Antibody Fv design against a nucleotidyltransferase domain-containing protein

Target, a nucleotidyltransferase domain-containing protein from a Chloroflexota bacterium: MQSDASAMISEAKHAILEKAGKHVRLLVLYGSEARREATPESDIDLLVVLDVRDASAEQLMEDAVYDVMWKHGFPRLVSLCFMTAGDFQRQSQRGYSFVRNVEEEGIVLWQAA

Starting Fv, with heavy (H:) and light (L:) chains each numbered sequentially: VH: QVQLVQSGAEVKKPGSSVKVSCKASGGSISRLVISWVRQAPGQGLEWMGWIIAIIDAINYAQKFQGRVIITADESSNTAYMELNSLKSEDTAVYYCAKIKKHYSWEAQEQRLIALEIWGQGTMVTVSS VL: DIVLTQTPLSLPVSLGDQASISCRSSQSLLDSQGNNWLHWYLQKPGQSPKLLIYKASNRYSGVPDRFSGSGSGTDFTLKISRVEAEDLGVYFCSQSLSNESFTFGAGTKLELK

A model of the two together, with the target as the first chain:
Amino acid sequence: MQSDASAMISEAKHAILEKAGKHVRLLVLYGSEARREATPESDIDLLVVLDVRDASAEQLMEDAVYDVMWKHGFPRLVSLCFMTAGDFQRQSQRGYSFVRNVEEEGIVLWQAA
Amino acid sequence: QVQLVQSGAEVKKPGSSVKVSCKASGGSISRLVISWVRQAPGQGLEWMGWIIAIIDAINYAQKFQGRVIITADESSNTAYMELNSLKSEDTAVYYCAKIKKHYSWEAQEQRLIALEIWGQGTMVTVSS
Amino acid sequence: DIVLTQTPLSLPVSLGDQASISCRSSQSLLDSQGNNWLHWYLQKPGQSPKLLIYKASNRYSGVPDRFSGSGSGTDFTLKISRVEAEDLGVYFCSQSLSNESFTFGAGTKLELK
Repeated sequence: MQSDASAMISEAKHAILEKAGKHVRLLVLYGSEARREATPESDIDLLVVLDVRDASAEQLMEDAVYDVMWKHGFPRLVSLCFMTAGDFQRQSQRGYSFVRNVEEEGIVLWQAA
Repeated sequence: QVQLVQSGAEVKKPGSSVKVSCKASGGSISRLVISWVRQAPGQGLEWMGWIIAIIDAINYAQKFQGRVIITADESSNTAYMELNSLKSEDTAVYYCAKIKKHYSWEAQEQRLIALEIWGQGTMVTVSS
Repeated sequence: DIVLTQTPLSLPVSLGDQASISCRSSQSLLDSQGNNWLHWYLQKPGQSPKLLIYKASNRYSGVPDRFSGSGSGTDFTLKISRVEAEDLGVYFCSQSLSNESFTFGAGTKLELK
């Protein structure tokens, strides 16, 4: 549902940043939700770019996003993908399709200063 | 393909306000970067501001700061530009347009490039 | 504010002519990444502007290859290799060096002799 999707995306962004924002370099909405109208069943895909992988911080973000989905009654799933800044930079320099699509089609939800 | 359709022409008195609508199809308004630009008769184009609704990001041109309000309503898939305290100098065609964007990792910034898809324009006439 | 000066202001042509329009910027539009943040639009009579060229030399989707853009820094040129009737109208250059300030040239009217 489009109105629920935007509310969930905004709440997921704030929850991620509240719980582990010091770890996050870039938060991007990608996939079908970024390109064109998604279907009601489409997942909401978020890319979280970190300085380093951190299992504890990643779990906090997953839990925070799960709570957002719970609050809304799971009309759609929010899926997190984690990358390090180093990996993103390397793939960007090499022109790999995933990162190229993020750069061309993604919506930056938040970026560290 | 995204399309933008604007509300009809308006005639306004000085000191009043106008609110122009810009309805999107083929894409969600909250996912677009929507800009407003005006063109006075026989004159060039002036940028007024842009909005990225999904992140509550809004930027106004200095000239219009304090007089313009740009909003978006996701439920109607419509962006709005409201211009207050109208003067005869505000007589113009008002356009909404989608900005082409690109994120550059090397530059660590989301760049707004150019106005790639334009609405048909809304004539606003301010006359005493 | 960055001022864009277009020359000529009026350009009379015959169909089939080559046309050349200049845009000069009061400041360099070349960024540290090598991008020139200058764009070209065509506004046909009674119509809204349409994007032709972005970032100095990139043709927008659907724009015929008779249109080409060139230049760097402060001096930019739009060329039409063979003018067709559908090319008549007013051409504007525009800059987006900063996301917070966009300016336009005064326009060049391409018209039949």

All structures and binding effects here are computational predictions, and none comes from an experimental measurement.

1. Problem: With the starting Fv as the reference, what do H:R31H, H:Y103F, H:Q108N and H:Q110N do? Solution: Predicted binding is far weaker, so the reference stays. In the reference, H:Arg31 forms a salt bridge with target Glu33, H:Tyr103 and H:Gln108 hydrogen-bond to target Gln111, and H:Gln110 bonds to the backbone of target Val108. Shorter side chains and a missing hydroxyl may disrupt this network, but the mutant has no reliable pose to inspect.

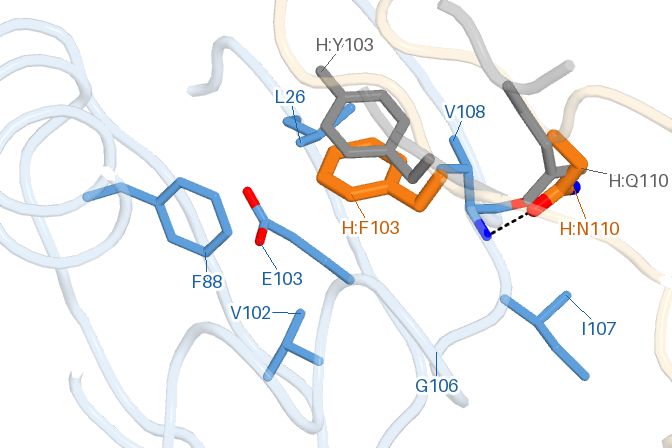
H:Y103F and H:Q110N near target Leu26, Glu103 and Val108, with old side chains gray, new ones orange and target residues blue. Here and below, any dashes link polar atoms that lie close in one sampled model; only those that persist from model to model count as bonds in the text.

2. Problem: How does a mutant with H:Y103R and H:Q110I fare? Solution: It is predicted to bind far more weakly and is dropped. Its placement is uncertain. Arginine plausibly suits target Leu26 and Val108 less well than the tyrosine ring does, and an isoleucine side chain cannot supply glutamine's hydrogen bond.

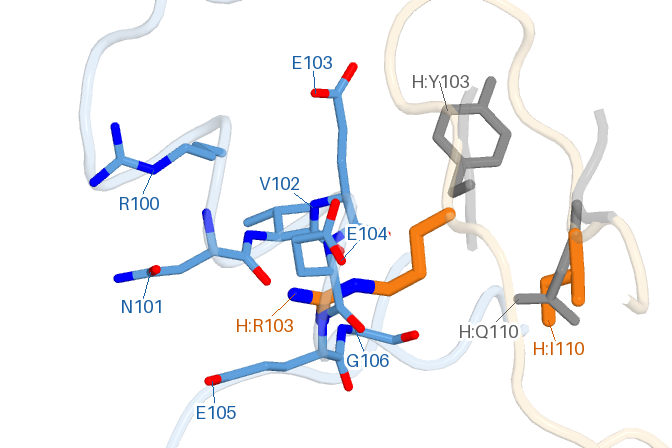
H:Y103R and H:Q110I laid onto the reference pose, beside target Arg100 to Gly106.

3. Problem: What about H:Y103D and H:Q110F? Solution: Predicted binding is again far weaker, and the reference stands. No dependable pose emerges. Aspartate would put a negative charge near target Glu103 and give up ring packing, while phenylalanine lacks the amide that bonds to target Val108.

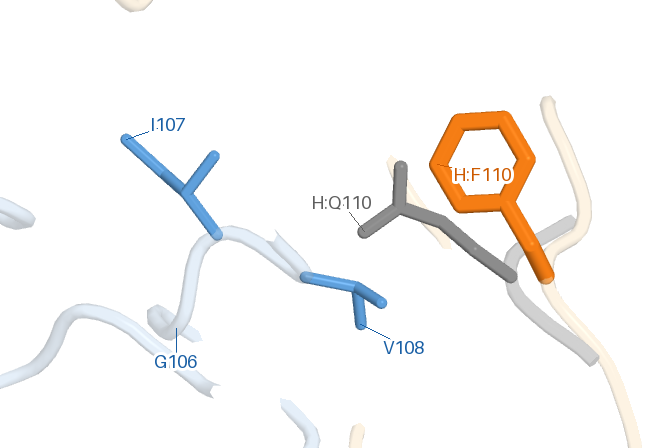
H:Q110F laid onto the reference pose, beside target Gly106, Ile107 and Val108.

4. Problem: What follows from H:I55V and H:K101L? Solution: Predicted binding is about unchanged, and neither is kept. H:Val55 rests against target Leu109 as isoleucine does. H:Leu101 only grazes target Ile107, where lysine packs, and H:Arg31 loses its contacts with target Ser6 and Ile107. A new hydrogen bond from H:Gln110 to the backbone of target Gly106 may compensate.

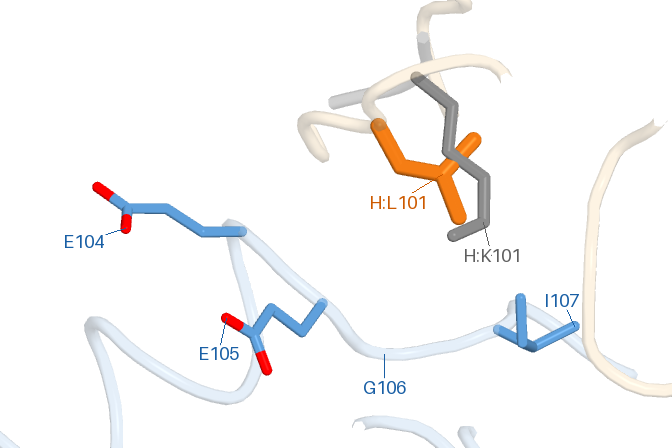
H:K101L beside target Glu104 to Ile107.

5. Problem: How do H:S28A, H:H102Q and H:Y103F compare with the reference? Solution: They give weaker predicted binding and are discarded. H:His102 packs against target Glu103 and hydrogen-bonds to target Glu104, whereas glutamine hardly reaches either. H:Phe103 keeps the backbone bond and most ring packing but, lacking a hydroxyl, loses target Gln111. H:Ala28 merely brushes target Arg36, so the lost polar contacts are the likelier cause.

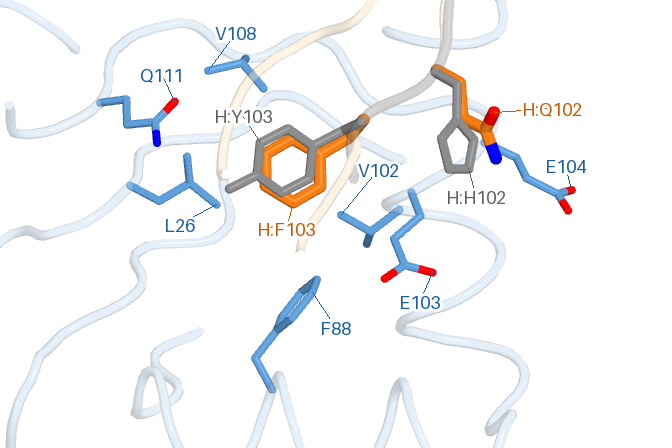
H:Y103F and H:H102Q with target Leu26, Glu103, Glu104, Val108 and Gln111.

6. Problem: What is the effect of H:I52L with H:E106R? Solution: Predicted binding is stronger, and this mutant becomes the reference. Neither original residue has a steady target contact. H:Leu52 now just grazes target Ile107, and H:Arg106 still has no partner, so the contacts do not explain the gain.

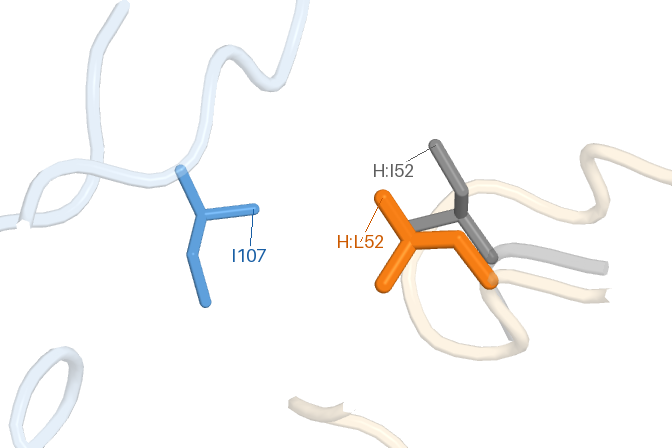
H:I52L beside target Ile107.

7. Problem: What happens with H:S28D and H:L52G? Solution: Predicted binding becomes far weaker, and both are rejected. The mutant cannot be placed with confidence, although the replaced residues have little or no target contact. Glycine may loosen the CDR-H2 loop, or aspartate may be repelled by target Glu33.

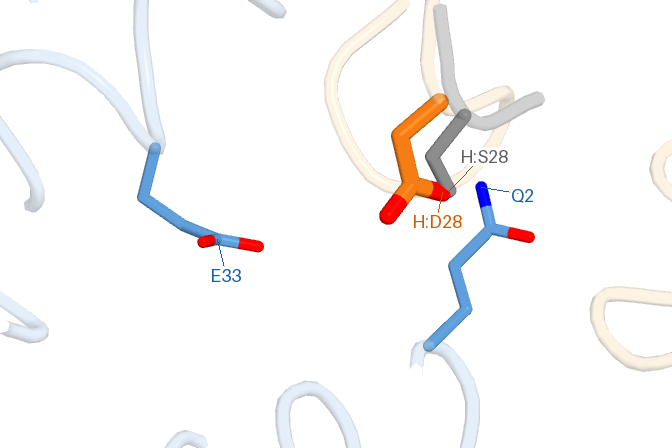
H:S28D laid onto the reference pose, with target Gln2 and Glu33.

8. Problem: How does the design respond to H:R31N and H:W105F? Solution: The prediction is weaker binding, so the reference holds. H:Asn31 hydrogen-bonds to target Glu33 but gives up arginine's salt bridge and its bond to target Ser6. H:Phe105 still lies against target Leu26, Ala85 and Phe88, yet loses Val49 and the hydrogen bond to Gln89. Lost charge and a smaller ring could both contribute.

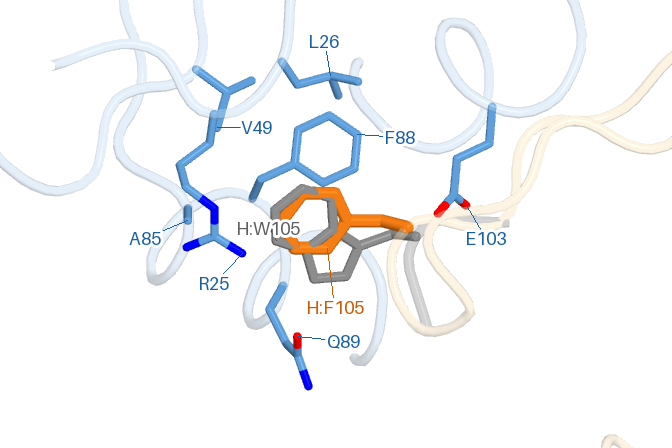
H:W105F among target Leu26, Val49, Ala85, Phe88 and Gln89.

9. Problem: What do H:S28V, H:I55P and H:H102R yield? Solution: This mutant has weaker predicted binding and is set aside. H:Arg102 trades histidine's hydrogen bonds for salt bridges with target Glu103 and Glu104, and H:Val28 skims target Arg36. H:Pro55 retains contact with target Leu109, but neighboring H:Ile54 loses target Ile9. Proline may distort the loop enough to outweigh any benefit from charge pairing.

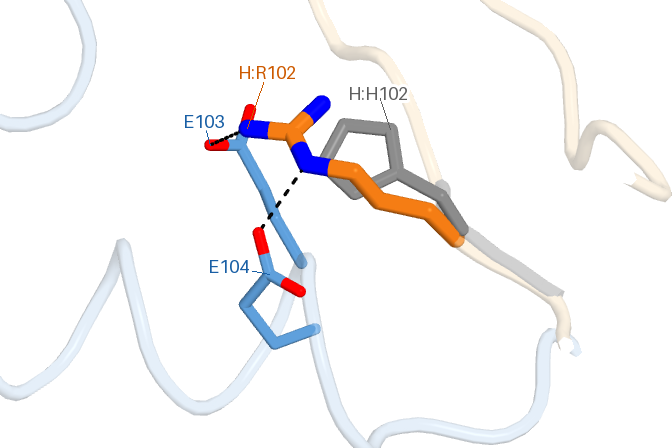
H:H102R with target Glu103 and Glu104.

10. Problem: What results from H:L32W, H:A57Q and H:K98D? Solution: Binding is predicted to be stronger, and all three enter the reference. H:Lys98 places a positive charge near target Arg36, whereas H:Asp98 forms a salt bridge with it. H:Trp32 packs against that arginine, as leucine does, H:Gln57 makes no steady contact, and H:Ile54 gains target Leu109. Turning repulsion into attraction is a plausible explanation, though this mutant does not isolate it.

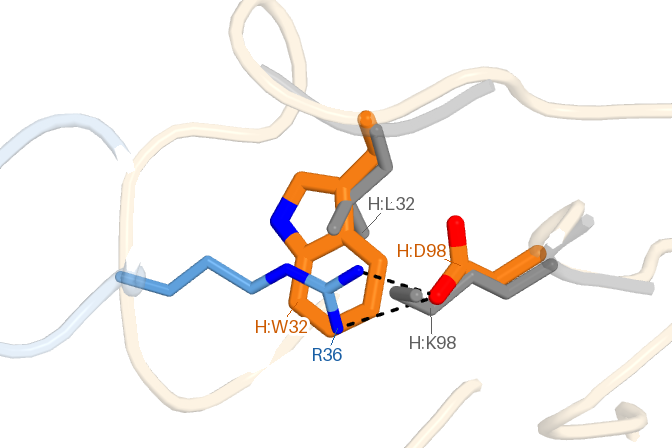
H:L32W and H:K98D beside target Arg36.

11. Problem: How do H:S28D, H:S30M and H:E109F fare? Solution: Predicted binding is far weaker, and none is retained. H:Asp28 gains a hydrogen bond to target Ser6, but H:Met30 replaces serine's bond to that residue with packing, and H:Arg31 loses its bond there too. H:Phe109, like glutamate, scarcely meets target Gln111. Disturbed hydrogen bonding around target Ser6 may be responsible.

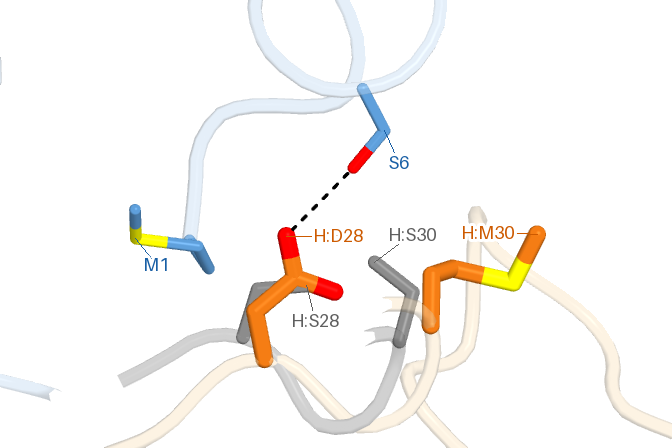
H:S28D and H:S30M with target Met1 and Ser6.

12. Problem: What is expected of H:I55M, H:K101N and H:Y103V? Solution: Far weaker binding is predicted, leaving the reference in place. H:Val103 keeps the backbone bond to target Glu103 but no longer reaches target Leu26 or Gln111. H:Asn101 loses lysine's packing against target Ile107. H:Met55 still meets target Leu109, while H:Ile54 loses both it and target Ser6. These losses appear to outweigh new contacts, including those between H:Trp105 and target Ser92.

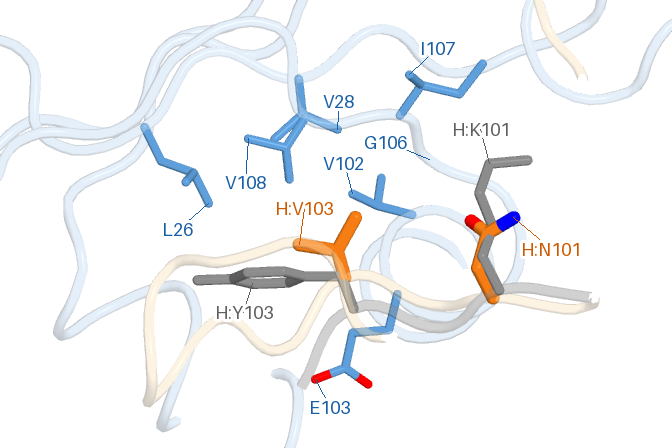
H:Y103V and H:K101N with target Leu26, Glu103, Ile107 and Val108.

13. Problem: What do H:I99L, H:Q108R, H:L115F and L:Q33L do together? Solution: They make predicted binding stronger and are carried forward. H:Arg108 keeps the backbone hydrogen bond to target Gln111 but loses glutamine's side-chain bond. The other positions have no steady target contact before or after, so the contacts leave this gain unexplained.

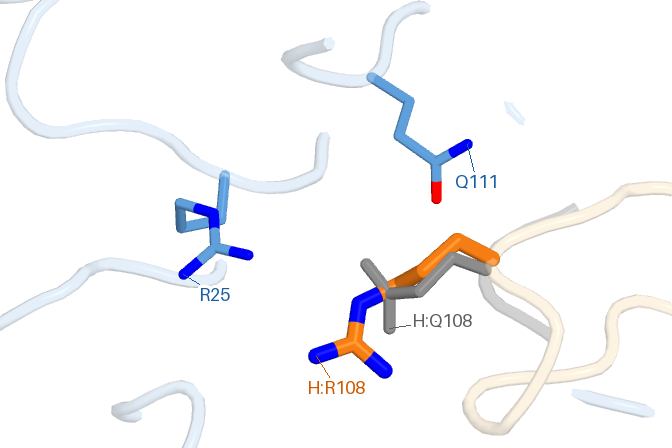
H:Q108R with target Arg25 and Gln111.

14. Problem: How does a mutant with H:W32L, H:K100M, H:H102K and H:R108Q compare? Solution: Its predicted binding is weaker, and it is not adopted. H:Leu32 still meets target Arg36, H:Gln108 regains its side-chain bond to target Gln111, and H:Met100, like lysine, has no steady contact. H:Lys102 forms a salt bridge with target Glu104 but loses histidine's hold on target Glu103. That loss may matter, as may the lost packing of H:Arg31 against target Arg36 and of H:Tyr103 against target Gln111.

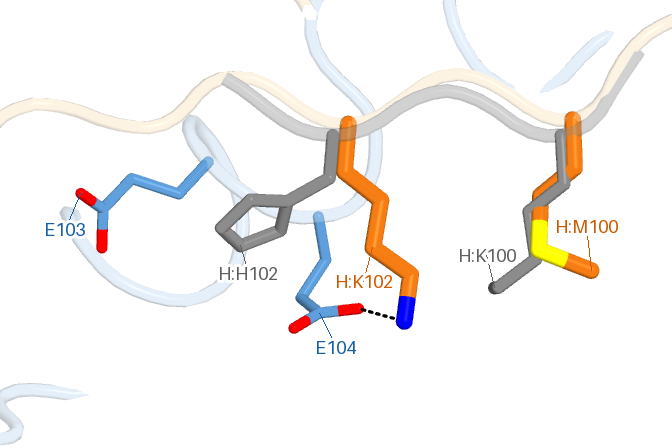
H:H102K and H:K100M with target Glu103 and Glu104.

15. Problem: What comes of H:D98K, H:Y103F and H:Q110Y? Solution: Predicted binding is far weaker, and the reference remains. With no trustworthy pose, the causes can only be inferred. Lysine would again face the like charge of target Arg36, phenylalanine lacks the hydroxyl for target Gln111, and tyrosine may not reproduce glutamine's bond to target Val108.

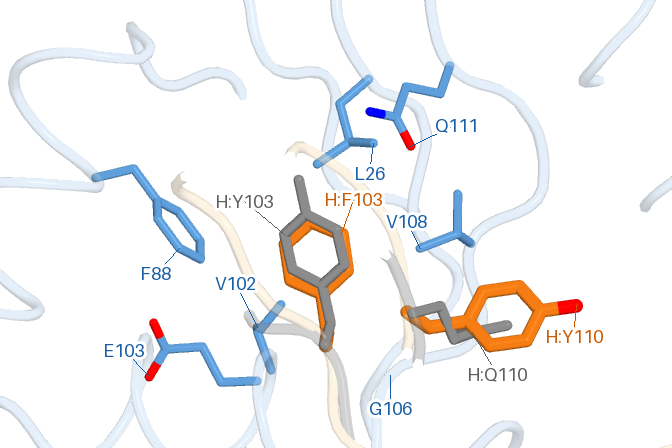
H:Y103F and H:Q110Y with target Leu26, Glu103, Val108 and Gln111.

The best design overall is mutant 13, with a confidently modelled interface and far stronger predicted binding than the start. It carries H:L32W, H:I52L, H:A57Q, H:K98D, H:I99L, H:E106R, H:Q108R, H:L115F and L:Q33L.

Final Fv: VH: QVQLVQSGAEVKKPGSSVKVSCKASGGSISRWVISWVRQAPGQGLEWMGWILAIIDQINYAQKFQGRVIITADESSNTAYMELNSLKSEDTAVYYCADLKKHYSWRAREQRLIAFEIWGQGTMVTVSS VL: DIVLTQTPLSLPVSLGDQASISCRSSQSLLDSLGNNWLHWYLQKPGQSPKLLIYKASNRYSGVPDRFSGSGSGTDFTLKISRVEAEDLGVYFCSQSLSNESFTFGAGTKLELK

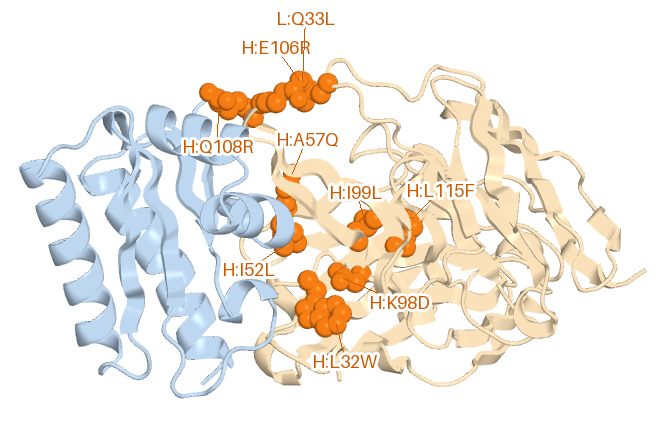
The final complex, with the target pale blue, the binder pale orange and side chains that differ from the start as orange spheres.

The predictions favor a heavy-chain interface centered on CDR-H3, although every mutant combines substitutions, so single-position preferences are inferences. Large aromatics that also hydrogen-bond suit the surface around target Leu26: H:Tyr103 reaches target Val108 and Gln111, and H:Trp105 covers target Val49, Ala85, Phe88 and Gln89. H:Gln110 supplies an amide for the backbone of target Val108, and H:His102 suits target Glu103 and Glu104. Elsewhere, the predictions favor complementary charges, with H:Arg31 at target Glu33 and H:Asp98 at target Arg36, where H:Trp32 also packs. They also favor small, polar H:Ser30 at target Ser6 and aliphatic side chains at H:54 and H:55 for target Ile9 and Leu109.

The predictions argue most against replacing H:Tyr103 and H:Gln110 together, which leaves no reliable pose in any mutant tried. They also caution against aspartate at H:28, glycine at H:52, proline at H:55, lysine at H:98, and arginine or lysine at H:102, where new salt bridges accompany weaker predicted binding.